Client: My target is Late endosomal/lysosomal adaptor and MAPK and MTOR activator 5, from Kazachstania, or possibly one domain of it: MSESATDKGNKPLGTLIFDENNNILLCSGIGKSRKQDIIQLATLHVDDEGFAMVEDKQAGLTVSLFRDEDMTTVVYTKT

My starting design is a 75-residue minibinder: QEEEEEEEEMSEEVREALQAIKRAIKQGASRRTIFRDILKYIIKALRKGGAAAALELLEFLEELLEEEEEEEEKQ

Predicted structure:
Amino acid sequence: MSESATDKGNKPLGTLIFDENNNILLCSGIGKSRKQDIIQLATLHVDDEGFAMVEDKQAGLTVSLFRDEDMTTVVYTKT
Amino acid sequence: QEEEEEEEEMSEEVREALQAIKRAIKQGASRRTIFRDILKYIIKALRKGGAAAALELLEFLEELLEEEEEEEEKQ
Repeated sequence: MSESATDKGNKPLGTLIFDENNNILLCSGIGKSRKQDIIQLATLHVDDEGFAMVEDKQAGLTVSLFRDEDMTTVVYTKT
Repeated sequence: QEEEEEEEEMSEEVREALQAIKRAIKQGASRRTIFRDILKYIIKALRKGGAAAALELLEFLEELLEEEEEEEEKQ
């Protein structure tokens, strides 16, 4: 079994950070082309620590999200 | 020795965050735990130093995570 995943996996492909009014505080990488995700991400259920990790299988992405008080941070990685 | 300080010197807050994440990886923390910590540190950097600090942390995290993946794939 050969594994060649040195250029994928945990590397952040993009980020989005937004506040509770959906104002974008920071976007980078593929986050710049996925700003409309904010509408759905703002309502994503998180665990007791404010964290969620879900997959967007159509895009081949893993979406990691943390919500703290009034800010939400999102990082996209390749599945 | 070299006068190029911009990319090799980071704020202490970013350095502390990178050290904490590296320690969690070496302790065998799950991918979920590692990213939870990463996101918490990104928010902290943004609150203290604005977008510039958060982006700086992201750049170094990209390098850190690539290095850790390369080491684990060498078996």

Where does it sit?

Consultant: Its second and third helices lie against the target's strands and nearby loops. Helix 2 covers a largely hydrophobic patch including target Phe51, Phe66 and Val75, bordered by acidic residues. Helix 3 runs from target Leu26 to the loop carrying Asn10, Lys11 and Pro12. All structures and binding changes here come from a model's assessment of each interface, so they are computed rather than measured.

Client: Hypothetically, would L39I+I43S make this binder worse or better?

Consultant: Neither, by prediction. On helix 2, binder Ile39 keeps leucine's contacts across the target strands and adds Val74. The smaller Ser43 retains target Phe66 but loses Met71. The starting design remains the incumbent, the best so far and the basis for the next candidate.

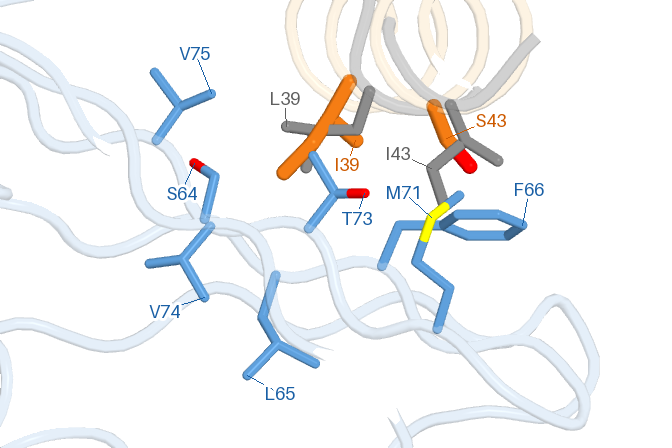
L39I+I43S near target Phe66, Met71 and Val74, with old side chains gray, new ones orange and target residues blue. Each close-up shows one of several predicted models, with close polar atoms joined by dashes; some don't hold up in repeat predictions, and the text doesn't count them.

Client: Is F35M+I43Q predicted to bind more strongly?

Consultant: Yes, it appears to, and it becomes the incumbent. Binder Met35 touches the same target residues as phenylalanine did. Binder Gln43 still rests on target Phe66 and Met71, while its amide adds a hydrogen bond to target Thr73. That bond plausibly helps, though neither substitution is tested alone.

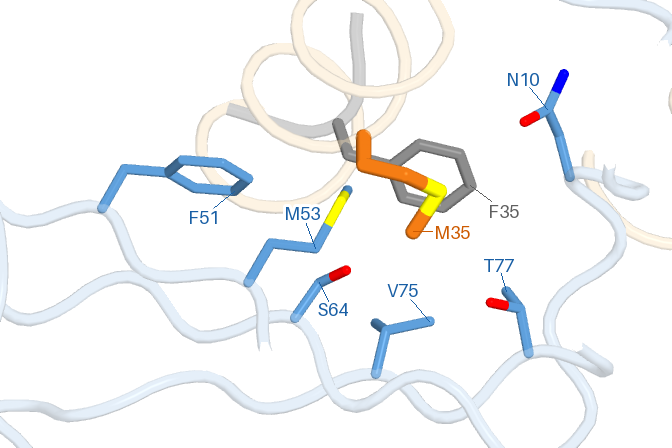
F35M among target Asn10, Phe51, Met53 and Val75.

Client: If we swap in A51K, does the binder hold on any differently?

Consultant: Not really; the predicted hold is as before. Binder Ala51, on helix 3, only grazes target Leu26, whereas the longer lysine lies against it. The extra contact brings no evident benefit, so the incumbent stays.

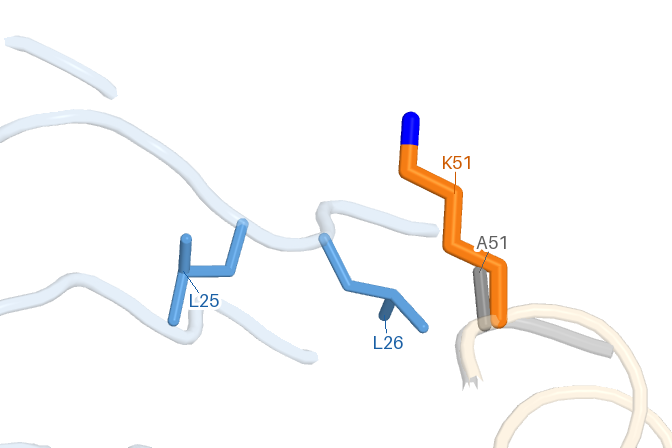
A51K beside target Leu25 and Leu26.

Client: Does L46F+A54M bind less well than the incumbent?

Consultant: No, about as well in the model. Binder Phe46 keeps target Ile17, Leu25 and Met71 and reaches Leu26. Binder Met54 and Ala51 also settle against that leucine, while binder Leu55 loses it. The added bulk seems mostly to redistribute packing, and neither substitution is kept.

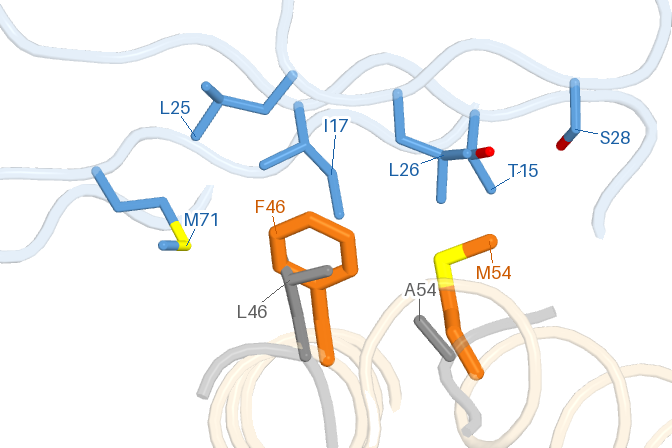
L46F+A54M near target Ile17, Leu25, Leu26 and Met71.

Client: Rate K40E as positive, negative or null for affinity.

Consultant: Null, most likely, as computed, so the incumbent stands. Either side chain at binder position 40 leans on target Phe66. Since reversing the charge matters little, the contact probably relies on the carbon stretch both share.

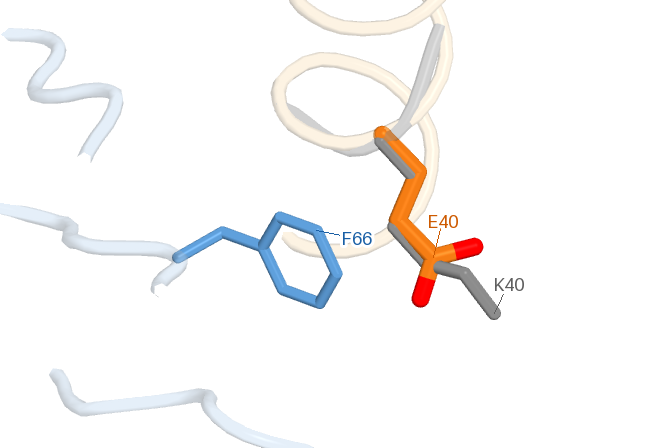
K40E beside target Phe66.

Client: Compared with the incumbent, does L39F+E62L improve binding?

Consultant: No, predicted binding declines sharply. Binder Phe39 loses leucine's contacts with target Ser64, Leu65 and Val74, although binder Leu62 gains packing against target Pro12. The pose shifts, and binder Arg31 loses hydrogen bonds. The ring may be too bulky for this spot on the strands, but the pair leaves the blame uncertain. Both are dropped.

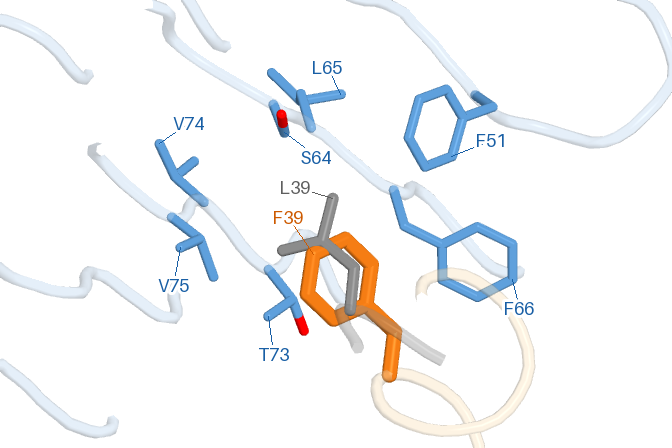
L39F among target Phe51, Ser64, Phe66 and Val75.

Client: Would R32L make binding worse or better?

Consultant: Better, by prediction, and this is the new incumbent. On helix 2, binder Arg32 forms a salt bridge with target Asp47 and touches Phe51. Leucine gives up the bridge and lies against both target Phe51 and Met53. A compact hydrophobic side chain seems to suit that nonpolar pair. Nearby, binder Arg31 trades hydrogen bonds to target Thr77 and Lys78 for a backbone bond to target Asn10.

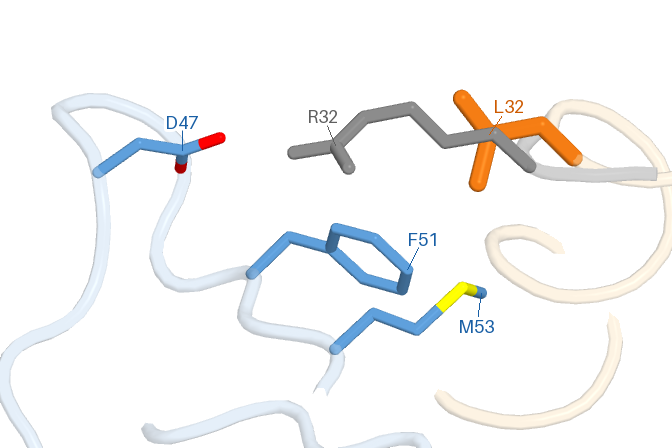
R32L near target Asp47, Phe51 and Met53.

Client: Is I42V+E62I+E66M predicted to bind more strongly?

Consultant: No, it appears weaker, and is set aside. The shorter binder Val42 scarcely reaches target Thr73, and binder Met66 touches target Asn10 in place of glutamate's salt bridge to target Lys11. Binder Ile62 gains packing against target Pro12, and the pose moves. Either the lost packing or the lost charge pair could be responsible.

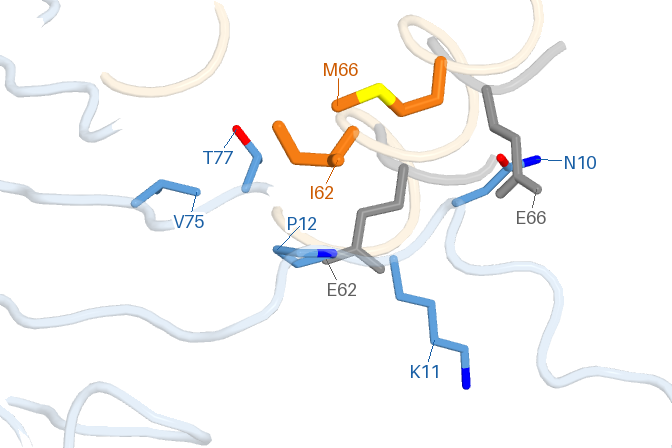
E62I+E66M near target Asn10, Lys11 and Pro12, with the old binder laid onto the new pose.

Client: With Q43L+A54L, does the binder hold on any differently?

Consultant: Yes, its predicted hold is far weaker, so the incumbent stays. Binder Gln43 hydrogen-bonds to target Thr73 and the Met71 backbone, which a leucine side chain cannot do, while binder Ala54 just brushes target Leu26. Losing the amide is a reasonable suspect, but this candidate has no reliable placement from which to read new contacts.

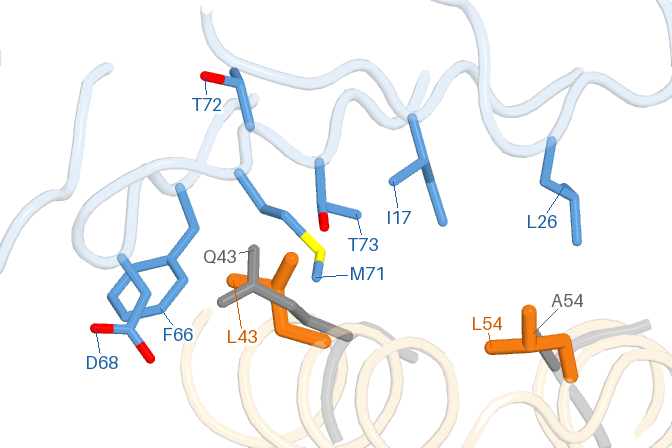
Q43L+A54L near target Leu26, Phe66, Met71 and Thr73.

Client: Does L39I+E66G bind less well than the incumbent?

Consultant: Yes, far less well in the model, and it is discarded. The binder shifts, its Ile39 retains only target Phe66 and Thr73, and its Gly66 cannot pair with target Lys11. L39I is tolerated in an earlier combination, which casts suspicion on glycine, a poor helix former, though the background differs here.

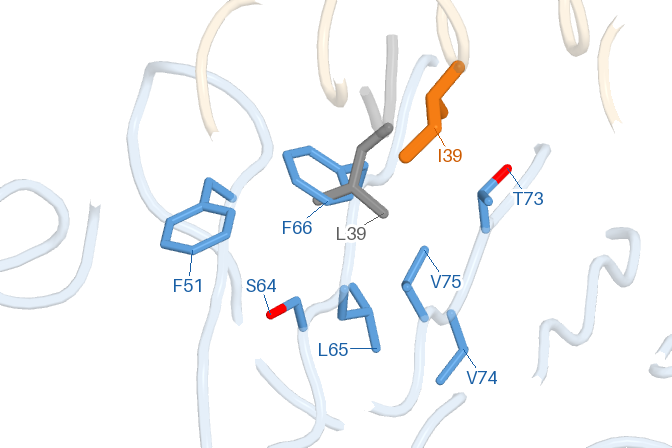
L39I among target Phe51, Phe66, Thr73 and Val75.

Client: Against the incumbent, does L65N improve binding?

Consultant: No, computed binding declines, so leucine stays. On helix 3, binder Leu65 rests against target Asn10 and Lys11, while asparagine keeps only Lys11. Binder Ile34 picks up target Asn10, apparently without making up the loss. A nonpolar side chain can evidently be useful even against a polar loop.

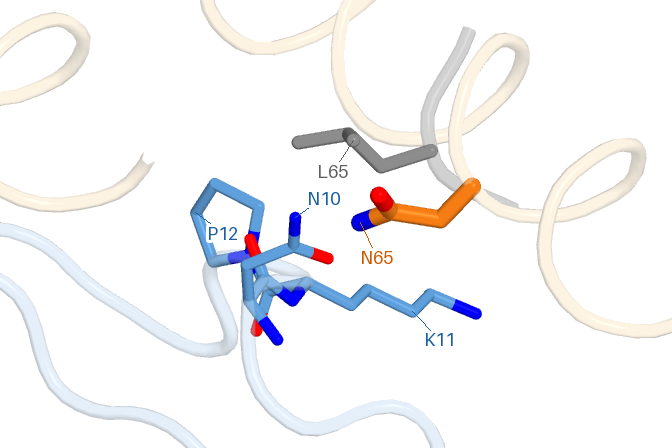
L65N beside target Asn10, Lys11 and Pro12.

Client: Rate L32I+R36Y+E66D as positive, negative or null for affinity.

Consultant: Strongly negative, by prediction, and none is kept. In the incumbent, Leu32 covers target Phe51 and Met53, Arg36 pairs with target Glu49, and Glu66 pairs with target Lys11. The substitutions reshape the first, neutralize the second and shorten the third. No dependable pose emerges, so contacts cannot say which matters.

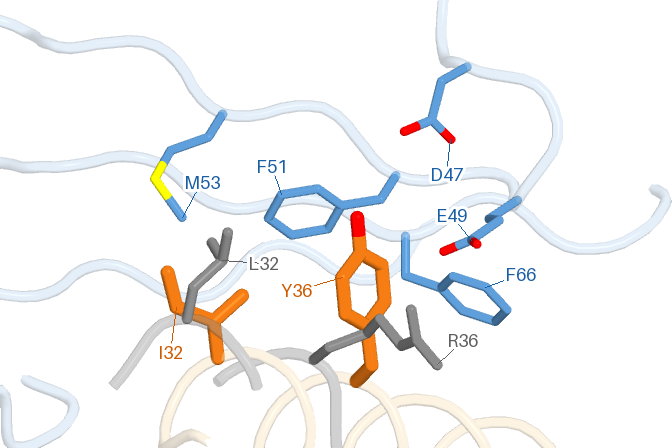
L32I+R36Y near target Glu49, Phe51 and Met53.

Client: Hypothetically, would M35Y make the binder worse or better?

Consultant: Worse, in the prediction, so methionine stays. Binder Met35 fits against target Asn10, Ser64 and Val75. Tyrosine gains target Thr77 and a hydrogen bond to the Asn10 backbone, but leaves Ser64. Binder Arg31 also loses its bond to target Asn10, and binder Leu65 loses target Lys11. The rigid ring seems to make its contacts at its neighbors' expense.

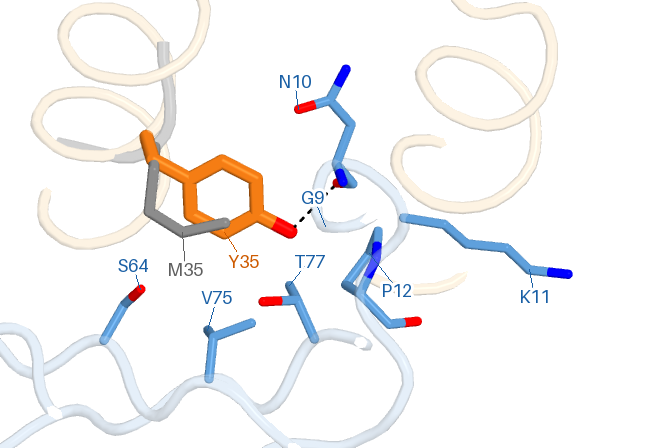
M35Y among target Asn10, Ser64, Val75 and Thr77.

Client: Is L32K+I34E+M35F predicted to bind more strongly?

Consultant: No, it appears much weaker, and the incumbent stands. The model cannot place it with confidence. Lysine puts a charge where binder Leu32 meets target Phe51 and Met53, and glutamate adds another where binder Ile34 skims target Asn10. Yet the starting design accommodates both a positive residue at 32 and Phe35, so the cause is unresolved.

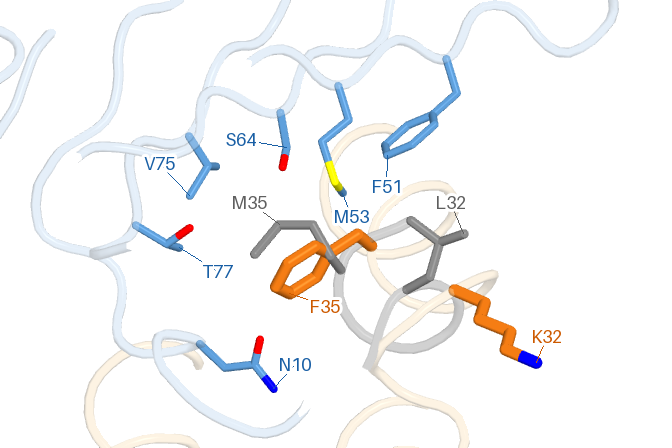
L32K+M35F near target Asn10, Phe51, Met53 and Val75.

Client: If we swap in L55E+E69M, does the hold change?

Consultant: Not really; it is modelled as about the same, and neither is carried forward. Binder Glu55 touches target Leu26 as leucine does, suggesting that this position need not be hydrophobic. Binder Met69, in a loop, makes fuller contact with target Lys8 than glutamate does, to no clear advantage.

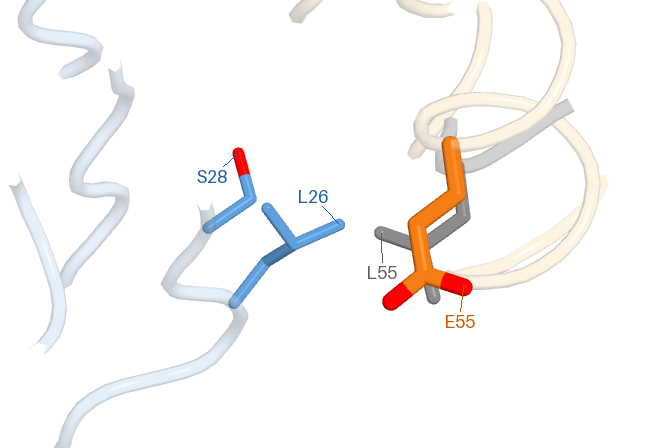
L55E beside target Leu26 and Ser28.

Client: Does R31S+A51K+L58I bind less well than the incumbent?

Consultant: No, it is predicted to bind better, and becomes the incumbent. Binder Arg31 lies along the target loop, bonding to the backbone of Asp7. The small serine bonds to the backbone of target Thr6 instead and preserves its own backbone bond to target Asn10. Binder Lys51 reaches target Leu26, and binder Ile58 keeps target Thr15 while releasing Pro12. A51K alone is neutral on an earlier incumbent, so the gain may come from the other substitutions or from the combination.

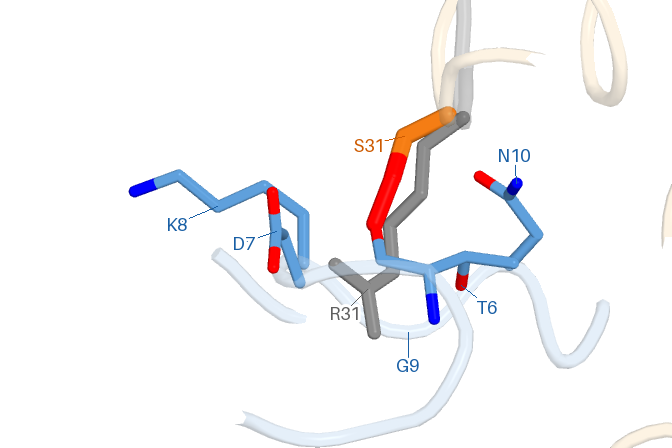
R31S near target Thr6, Asp7, Gly9 and Asn10.

Client: Compared with that incumbent, does M35P improve binding?

Consultant: No, predicted binding falls steeply, and methionine is retained. Its contacts with target Asn10, Ser64 and Val75 vanish, with nothing lasting in their place. The pose shifts, and binder Ser31 loses its bond to target Asn10. Proline lacks the backbone hydrogen that helices use, so it probably distorts helix 2 as well.

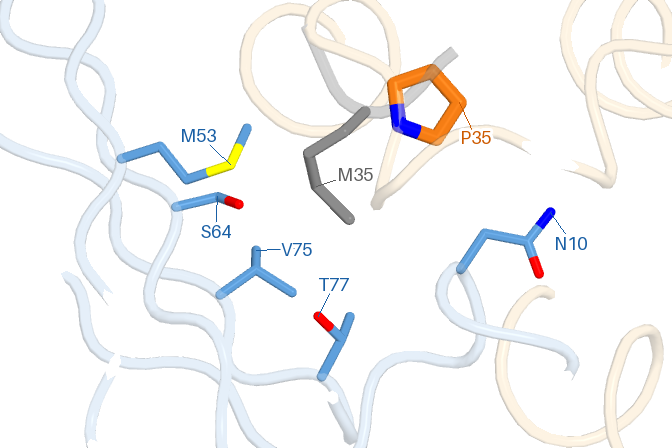
M35P among target Asn10, Ser64 and Val75.

Client: Is L46F alone positive, negative or null for affinity?

Consultant: Null, most likely, on the prediction, so leucine stays. Binder Phe46 again adds target Leu26 to the contacts with Ile17, Leu25 and Met71. This patch seems to have room for a ring without rewarding it.

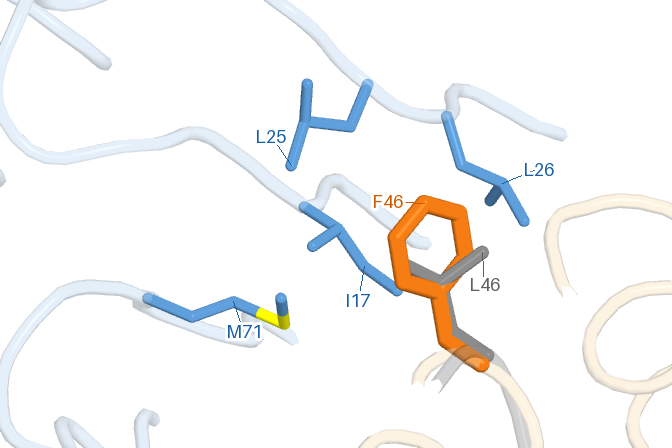
L46F near target Ile17, Leu25, Leu26 and Met71.

Client: Would I25L+L55D make binding worse or better?

Consultant: Neither, as computed, and the incumbent is unchanged. Binder position 25, on helix 1, has no persistent target contact with either side chain. Binder Asp55 largely withdraws from target Leu26, again suggesting that leucine's contact there contributes little.

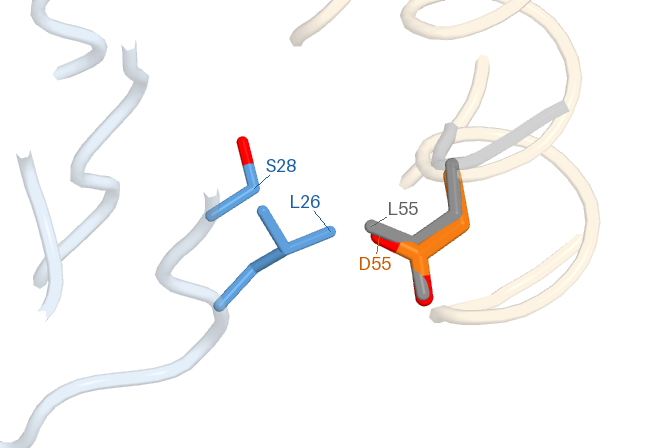
L55D beside target Leu26 and Ser28.

Client: Which design comes out best overall?

Consultant: The one carrying R31S+R32L+F35M+I43Q+A51K+L58I. It is predicted to bind far better than the start, with a confidently modelled interface: QEEEEEEEEMSEEVREALQAIKRAIKQGASSLTIMRDILKYIQKALRKGGKAAALELIEFLEELLEEEEEEEEKQ

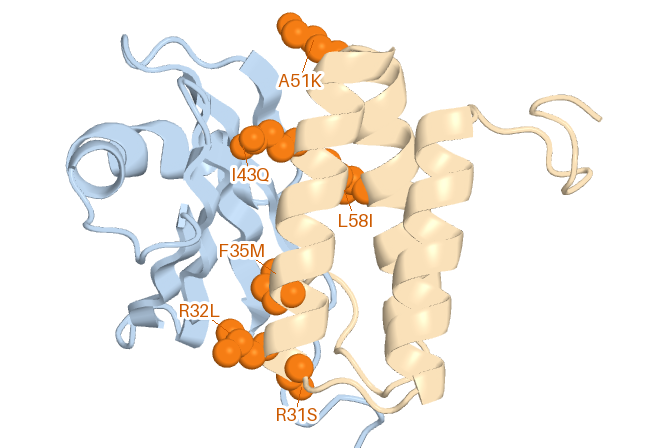
The final complex, with the target pale blue, the binder pale orange and side chains that differ from the start as orange spheres.

Client: What does this target want from a binder?

Consultant: The predictions favor moderately sized hydrophobic side chains along helix 2: Leu32 against target Met53, flexible Met35 against target Asn10, Ser64 and Val75, and Leu39 across the strands around target Phe51 and Phe66. Binder Ile42 and Leu46 extend that face.

They also favor polar groups with specific partners: binder Gln43 with target Thr73, binder Ser31 with target Thr6 and Asn10, and binder Arg36 and Arg47 with the target's acidic border. On helix 3, binder Leu65 and a negatively charged Glu66 engage the loop around target Lys11. Several of these preferences rest on combined substitutions or on contacts alone, so they are less certain than those at binder positions 32, 35 and 65.

Binder position 40 tolerates a charge reversal, and extra packing around target Leu26 shows no benefit by itself. The predictions argue against proline or tyrosine at binder position 35 and asparagine at 65. More tentatively, they discourage an aromatic ring at 39, removing the amide of the binder's Gln43, or replacing its Glu66.